Nanobody mutants against a spirochaete ribonuclease HI family protein

How can a binder hold a surface where greasy side chains sit among charged ones? This site, on a ribonuclease HI family protein from Spirochaetota, combines β-strands, part of a helix and a C-terminal tail rich in lysine, aspartate and arginine. A partner must cover nonpolar patches without stranding charges away from water. All structures and outcomes here are computed, and none comes from an assay.

Target sequence: MYVDGASKGNPGPAGIGIVIYDGDDRLVGKVSAYIGKKTNNQAEYSALLRAIQLALYFKTKTLKIRSDSELVVRQLTGEYQVSNANIKKLYERVMELKKQIPNVKIEHVMRNFNEKADFLAKKAADKKDKIR

Starting nanobody (VHH): QVQLQESGGGSVQAGGSLRLSCVASGSTSLIIATDWYRQAPGKQRELVAGIDKDGRLTYGDFVKGRFTISRDNAKNTVYLQMDSLKPEDTAVYYCAATARLTRYETIEYWGHGTQVTVSS

In silico complex, binder last:
Amino acid sequence: MYVDGASKGNPGPAGIGIVIYDGDDRLVGKVSAYIGKKTNNQAEYSALLRAIQLALYFKTKTLKIRSDSELVVRQLTGEYQVSNANIKKLYERVMELKKQIPNVKIEHVMRNFNEKADFLAKKAADKKDKIR
Amino acid sequence: QVQLQESGGGSVQAGGSLRLSCVASGSTSLIIATDWYRQAPGKQRELVAGIDKDGRLTYGDFVKGRFTISRDNAKNTVYLQMDSLKPEDTAVYYCAATARLTRYETIEYWGHGTQVTVSS
Repeated sequence: MYVDGASKGNPGPAGIGIVIYDGDDRLVGKVSAYIGKKTNNQAEYSALLRAIQLALYFKTKTLKIRSDSELVVRQLTGEYQVSNANIKKLYERVMELKKQIPNVKIEHVMRNFNEKADFLAKKAADKKDKIR
Repeated sequence: QVQLQESGGGSVQAGGSLRLSCVASGSTSLIIATDWYRQAPGKQRELVAGIDKDGRLTYGDFVKGRFTISRDNAKNTVYLQMDSLKPEDTAVYYCAATARLTRYETIEYWGHGTQVTVSS
């Protein structure tokens, strides 16, 4: 899964985008959601959390999540500490749910390789209301 | 979950016709729109036609009245009738269904596609 969060301001109207590929790199799904007024980092974590929730719903055994947020990825791999109170609740929720999936890998990707997820997140943030 | 199965693709001469089918299974009551997209080699996917839960139709500009989307709710099937086919219509045609999970969240499910080839 490729994930991205976007906000129009920091904080501002925010959305998440998720692009889902199967094991053969075939596009099988896209998620777009408005998540209210959030900071950029809150949006990035929310996208990751939703991706894990979807993986649990689909009973996925092996999950790869790619994010263009180096901070978020390094915090979730244990390389960086999480001290911000607003982020720490999201971090702890992600870590709790991640344990329920046998194999999870969270990777950083360069922003230019995450453009589809970024578009979905920005589109959701722009609408603020019901999505189609 | 929703699963989509496209069929009806194939090879045809210019000026010919094909009818594509997209059969949905699973949690189909959540579907609010079904769309056909196409993607030619080296190009981005583009909207061909769509139909929503209220029966509202959308067509891409390049369709120009040549394609018709329709739905059979009893069979959970959406059709794309393609008439007056041109070589530039050659592409993989994908079915995509949008389901509303919450007031603020949608998910699009995608089929694996069916090849349409139009010879001059």

Numbering runs sequentially along each chain and follows no antibody scheme. Each mutant carries one or more swaps in the binder and is compared with the incumbent, the best design so far.

1. Q: CDR3 Glu108 lies against target Lys30, and their backbones share a hydrogen bond. What does E108D do? A: Computed binding goes down, and the incumbent stays. The model cannot place this mutant reliably. Aspartate keeps the charge but is one carbon shorter, so it may cover less of the lysine.

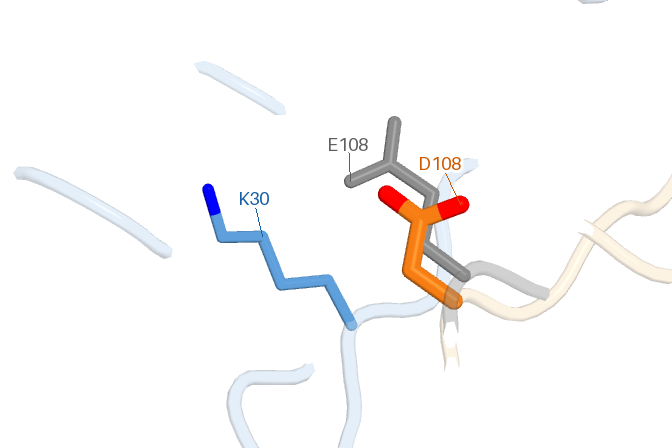
E108D beside target Lys30, with the old side chain gray, the new one orange and target residues blue. Each close-up shows one of several predicted models, with close polar atoms joined by dashes; only those that persist from model to model count as bonds in the text.

2. Q: CDR3 Tyr104 pairs its backbone with target Tyr34 and touches both that residue and Asp129. How does Y104L fare? A: It ranks worse and is dropped. Its pose is uncertain, but leucine plausibly lacks the flat ring that suits a neighboring tyrosine.

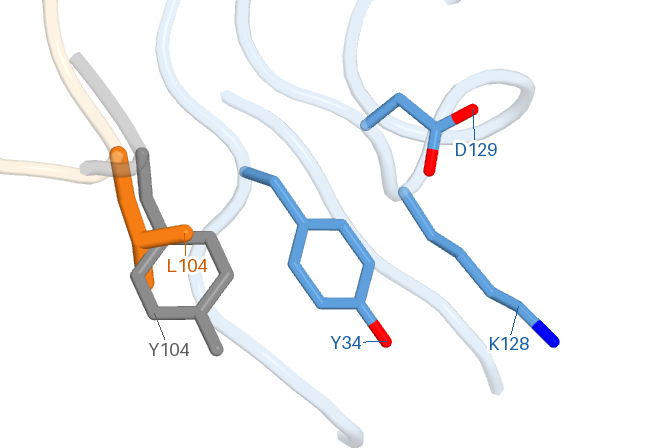
Y104L with target Tyr34, Lys128 and Asp129.

3. Q: CDR3 Thr106 has a backbone hydrogen bond to target Ser32 and rests on Ile131. What follows from T106K? A: A predicted gain makes this the incumbent. Lysine keeps both contacts, while binder Tyr104 leaves target Asp129 and binder His112 loses its hydrogen bond to target Arg26. These changes do not explain the gain, though a longer side chain may reach the tail more easily.

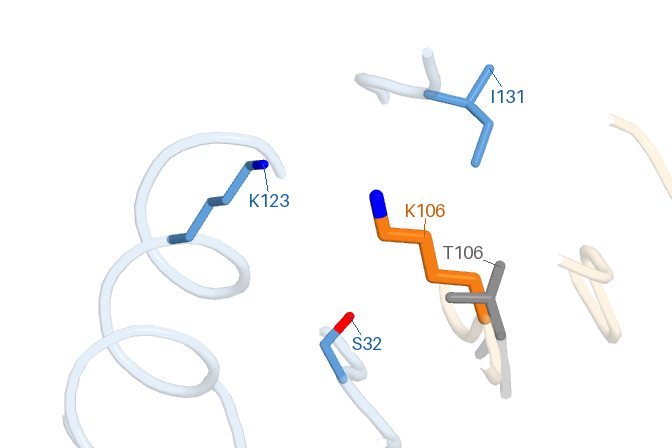
T106K with target Ser32, Lys123 and Ile131.

4. Q: CDR3 Thr98 only grazes target Arg132. What happens with T98L? A: The calculation disfavors it, so threonine stays. No dependable pose emerges. A larger, wholly nonpolar side chain may sit poorly so near the arginine's charge.

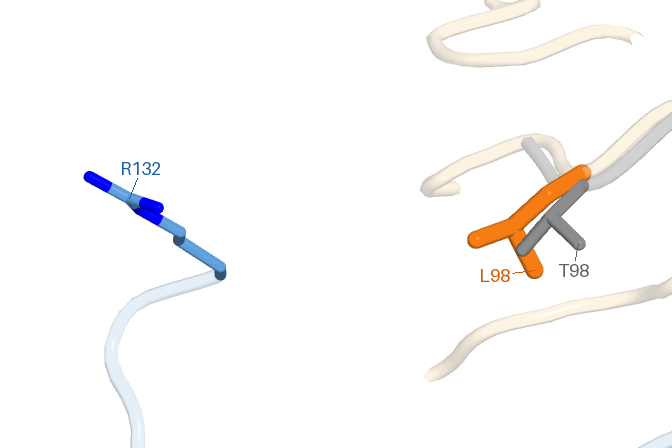
T98L with target Arg132.

5. Q: CDR3 Ile107 makes a nonpolar contact with target Val31. How does I107W compare? A: It is far less likely to bind, by the model, and is discarded. Its placement is unresolved, but the rigid indole is probably too bulky for the space over Val31.

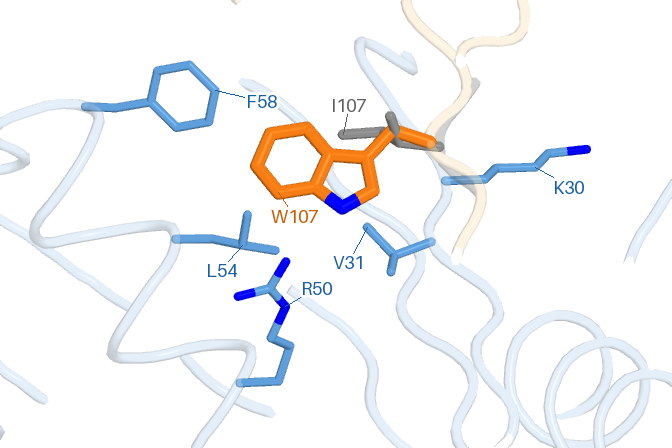
I107W with target Lys30, Val31, Arg50, Leu54 and Phe58.

6. Q: CDR3 Glu105 lies across target Val31 and Ala33 and forms a salt bridge with Arg50. What does E105W bring? A: The predicted loss is large, and glutamate stays. The model finds no convincing complex. Tryptophan cannot balance the arginine's charge, and its bulk may also crowd the strand.

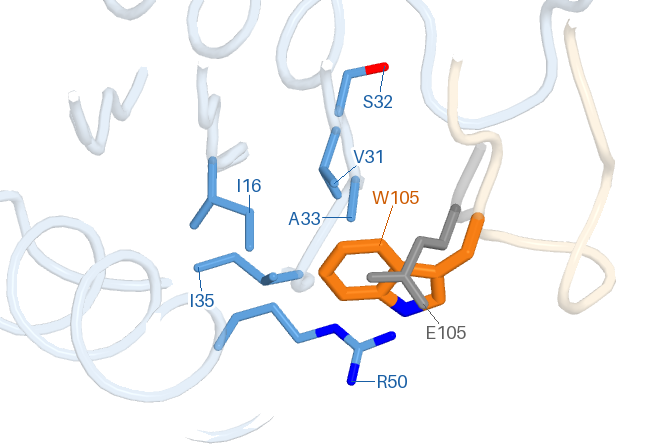
E105W laid onto the earlier design's pose, with target Val31, Ser32, Ala33 and Arg50.

7. Q: In the incumbent, binder Tyr104 still meets target Tyr34 through both backbone and side chain. What about Y104V? A: This mutant ranks worse and is set aside, with no trustworthy pose. Valine generally suits strands, so the result, like leucine's, suggests that the tyrosine side chain itself matters.

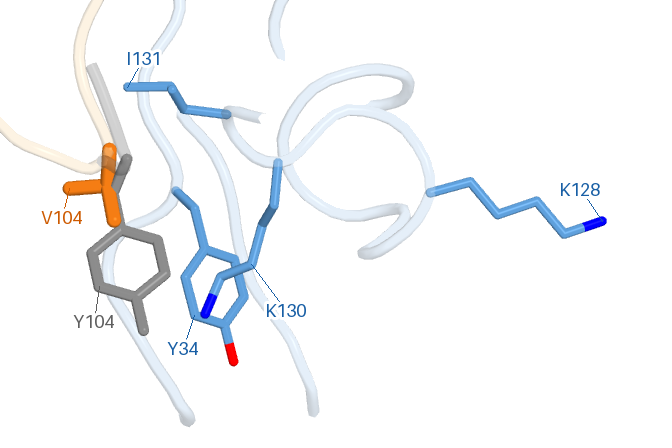
Y104V with target Tyr34, Lys128, Lys130 and Ile131.

8. Q: Binder Ile107 sits on target Val31. What is the effect of I107M? A: Computed binding goes up, and the mutant becomes the incumbent. Methionine retains the Val31 contact. Unbranched and flexible, it may settle into this nonpolar space better than isoleucine, without tryptophan's bulk.

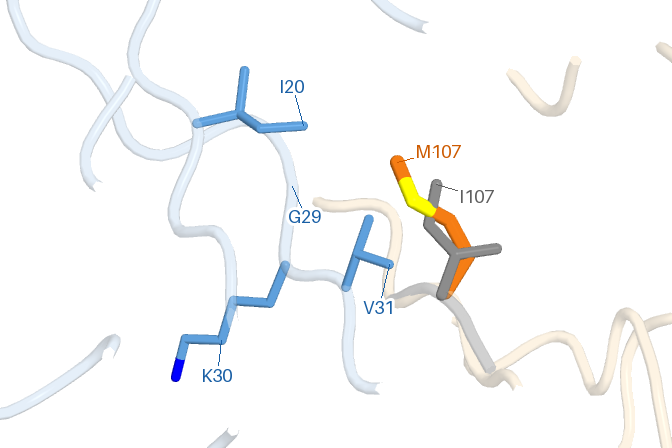
I107M with target Ile20, Gly29, Lys30 and Val31.

9. Q: Binder Tyr104 meets target Tyr34, binder Glu105 bridges to target Arg50, and binder Met107 covers target Val31. How does Y104H/E105V/M107Q fare? A: It is strongly disfavored by the calculation, and the incumbent stands. The binding mode is unclear. A smaller ring, a missing charge and an amide on a greasy patch could each contribute, and this mutant cannot separate them.

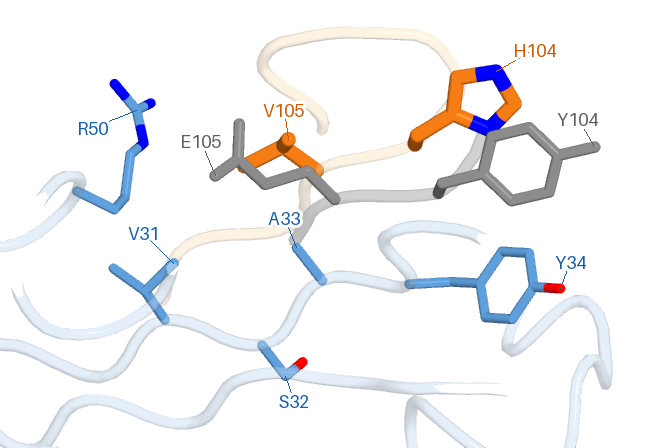
Y104H and E105V laid onto the earlier design's pose, with target Val31, Ala33, Tyr34 and Arg50.

10. Q: In the incumbent, CDR1 Leu30 and Ala33 and CDR3 Thr102 have no lasting contact with the target. What does L30G/A33I/T102S do? A: It gives a large predicted gain, and all three swaps carry forward. Binder Ile33 packs against target Ile131 and Arg132, while Gly30 and Ser102 make no steady contact. Elsewhere, binder Arg45 reaches target Leu27, binder Arg103 forms a salt bridge with target Asp129, and binder Tyr104 touches target Lys128, though binder Arg100 slips off Ile131. A better grip on the tail is a plausible cause, but no single swap can take the credit.

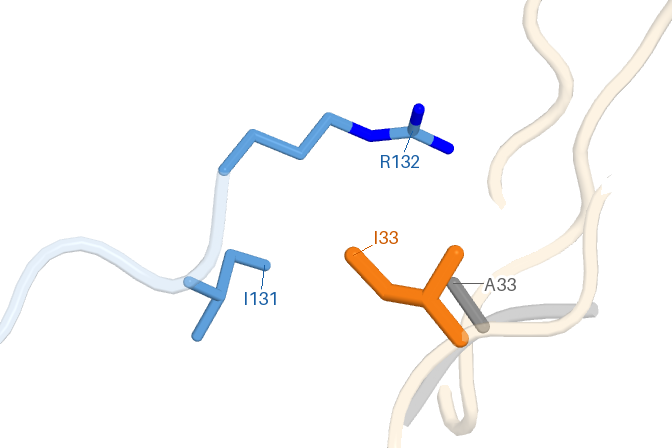
A33I with target Ile131 and Arg132.

11. Q: Binder Ile33 now rests on target Ile131 and Arg132. What comes of I33F? A: The mutant ranks far worse, so isoleucine stays. Phenylalanine touches the same two residues, but binder Arg45 leaves target Leu27, binder Tyr104 leaves target Lys128, and binder Lys106 loses a hydrogen bond to the backbone of Ile131. The larger ring may push the tail out of position.

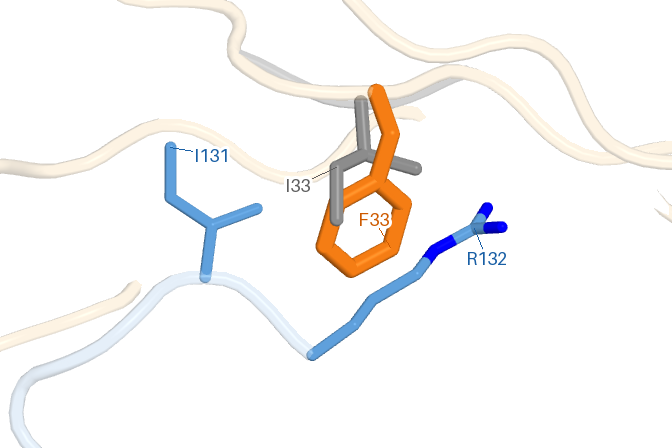
I33F with target Ile131 and Arg132.

12. Q: CDR2 Gly50 just brushes target Arg132. How does G50Y compare? A: Computed binding falls sharply, and glycine stays. The model settles on no reliable arrangement. Tyrosine may fill room that the arginine needs.

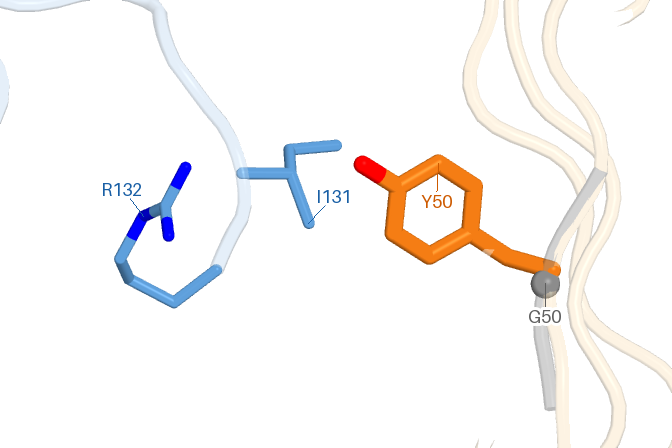
G50Y with target Ile131 and Arg132.

13. Q: CDR1 Asp35 forms a salt bridge with target Arg132. What does D35M do? A: A large predicted loss leaves the incumbent in place. Methionine hardly meets the arginine. Binder Ile32 and Ile33 lose their contacts with target Ile131 and Arg132, respectively, and binder Arg45 leaves target Leu27. The charge pair probably anchors the tail for the packing around it.

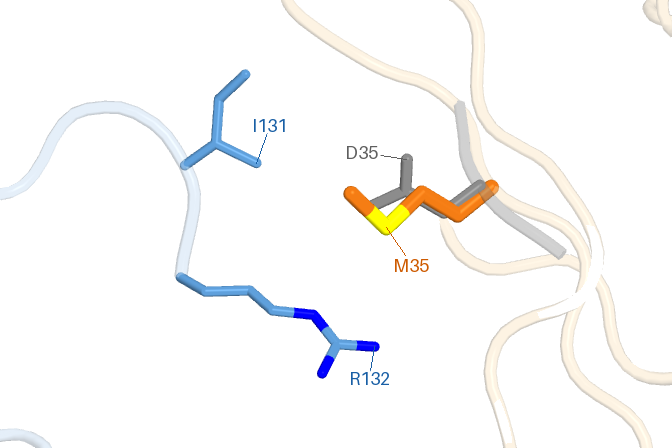
D35M with target Ile131 and Arg132.

14. Q: CDR3 Ala99 has no persistent contact with the target. What happens with A99V? A: The calculation favors it, and it becomes the incumbent. Valine makes no steady contact either, and binder Lys106 loses a hydrogen bond to the backbone of target Lys130. The contacts leave the gain unexplained; valine might brace the loop from within.

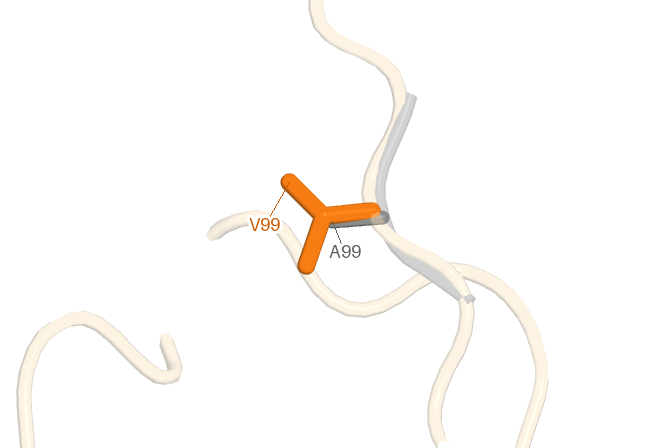
A99V, with no target residue close enough to be drawn.

15. Q: CDR2 Thr58 lies at the edge of contact with target Arg132. How does T58G fare? A: It is much less likely to bind, by the model, and is not kept. Glycine has no steady target contact. Binder Ile32 and Ile33 come off target Ile131, which binder Lys106 now touches, and the hydrogen bond from binder Arg100 moves from the backbone of target Asp129 to that of Ile131. Threonine may help support the surface that seats the tail.

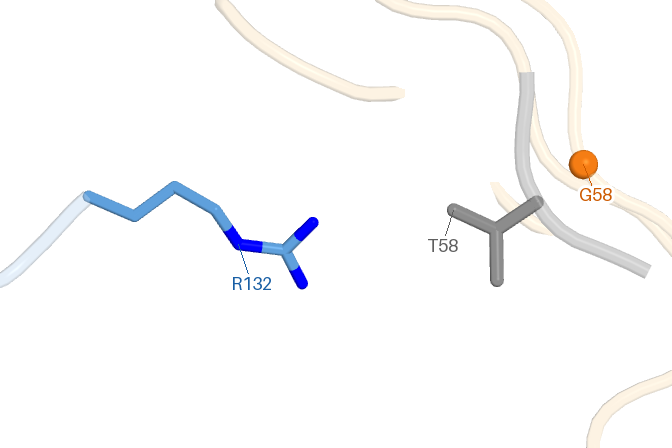
T58G with target Arg132.

16. Q: Binder Met107 now contacts target Ile20 as well as Val31. What does M107Q do alone? A: It ranks far worse, so methionine stays. The pose is in doubt, but glutamine is similar in length, which points to polarity: its amide would find no hydrogen-bond partner in these two side chains.

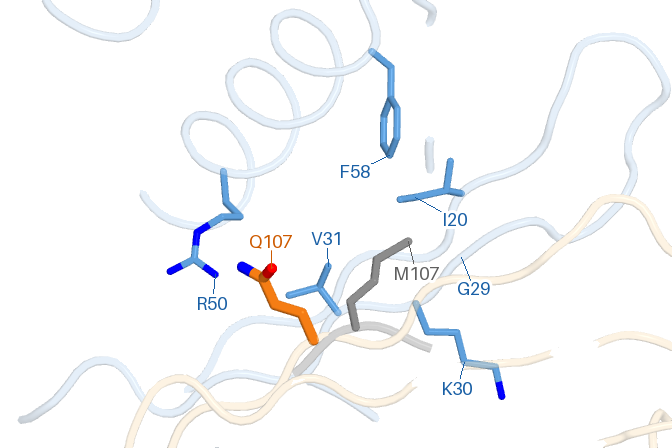
M107Q with target Ile20, Val31, Arg50 and Phe58.

The best design overall is mutant 14, which carries L30G/A33I/A99V/T102S/T106K/I107M. It ranks far better than the start, and its interface is predicted with confidence.

Final sequence: QVQLQESGGGSVQAGGSLRLSCVASGSTSGIIITDWYRQAPGKQRELVAGIDKDGRLTYGDFVKGRFTISRDNAKNTVYLQMDSLKPEDTAVYYCAATVRLSRYEKMEYWGHGTQVTVSS

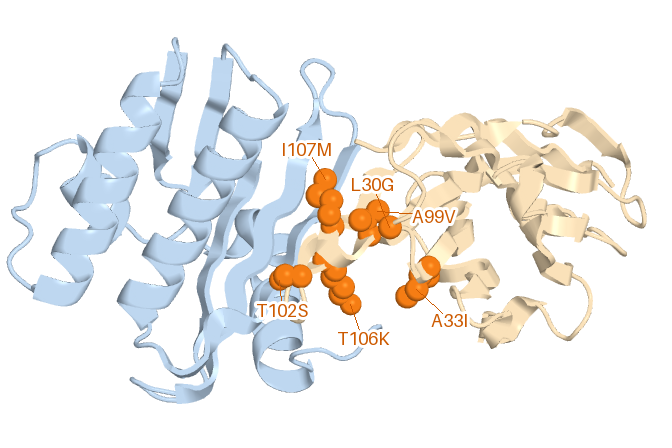
The whole final complex, with the target pale blue, the binder pale orange and side chains that differ from the start as orange spheres.

What does this target want? The predictions favor an extended binder strand whose positions 104, 106, 108 and 110 make backbone hydrogen bonds to target Tyr34, Ser32, Lys30 and Val28. Along it, they favor tyrosine at 104, glutamate at 105 opposite target Arg50, lysine at 106, a flexible nonpolar side chain at 107 over target Ile20 and Val31, and glutamate rather than aspartate at 108.

They also favor holding the target's tail, with binder Asp35 paired to Arg132 and a medium-sized aliphatic residue at 33 against Ile131 and Arg132. Binder Arg100 and Arg103 engage target Asp129 in the model, though neither is varied here. Valine at 99 and threonine at 58 are preferred despite little direct contact. The calculations argue against large rings at 33, 50, 105 and 107, leucine at 98, aliphatic replacements for Tyr104, an amide at 107, and removing the acid at 35 or 105.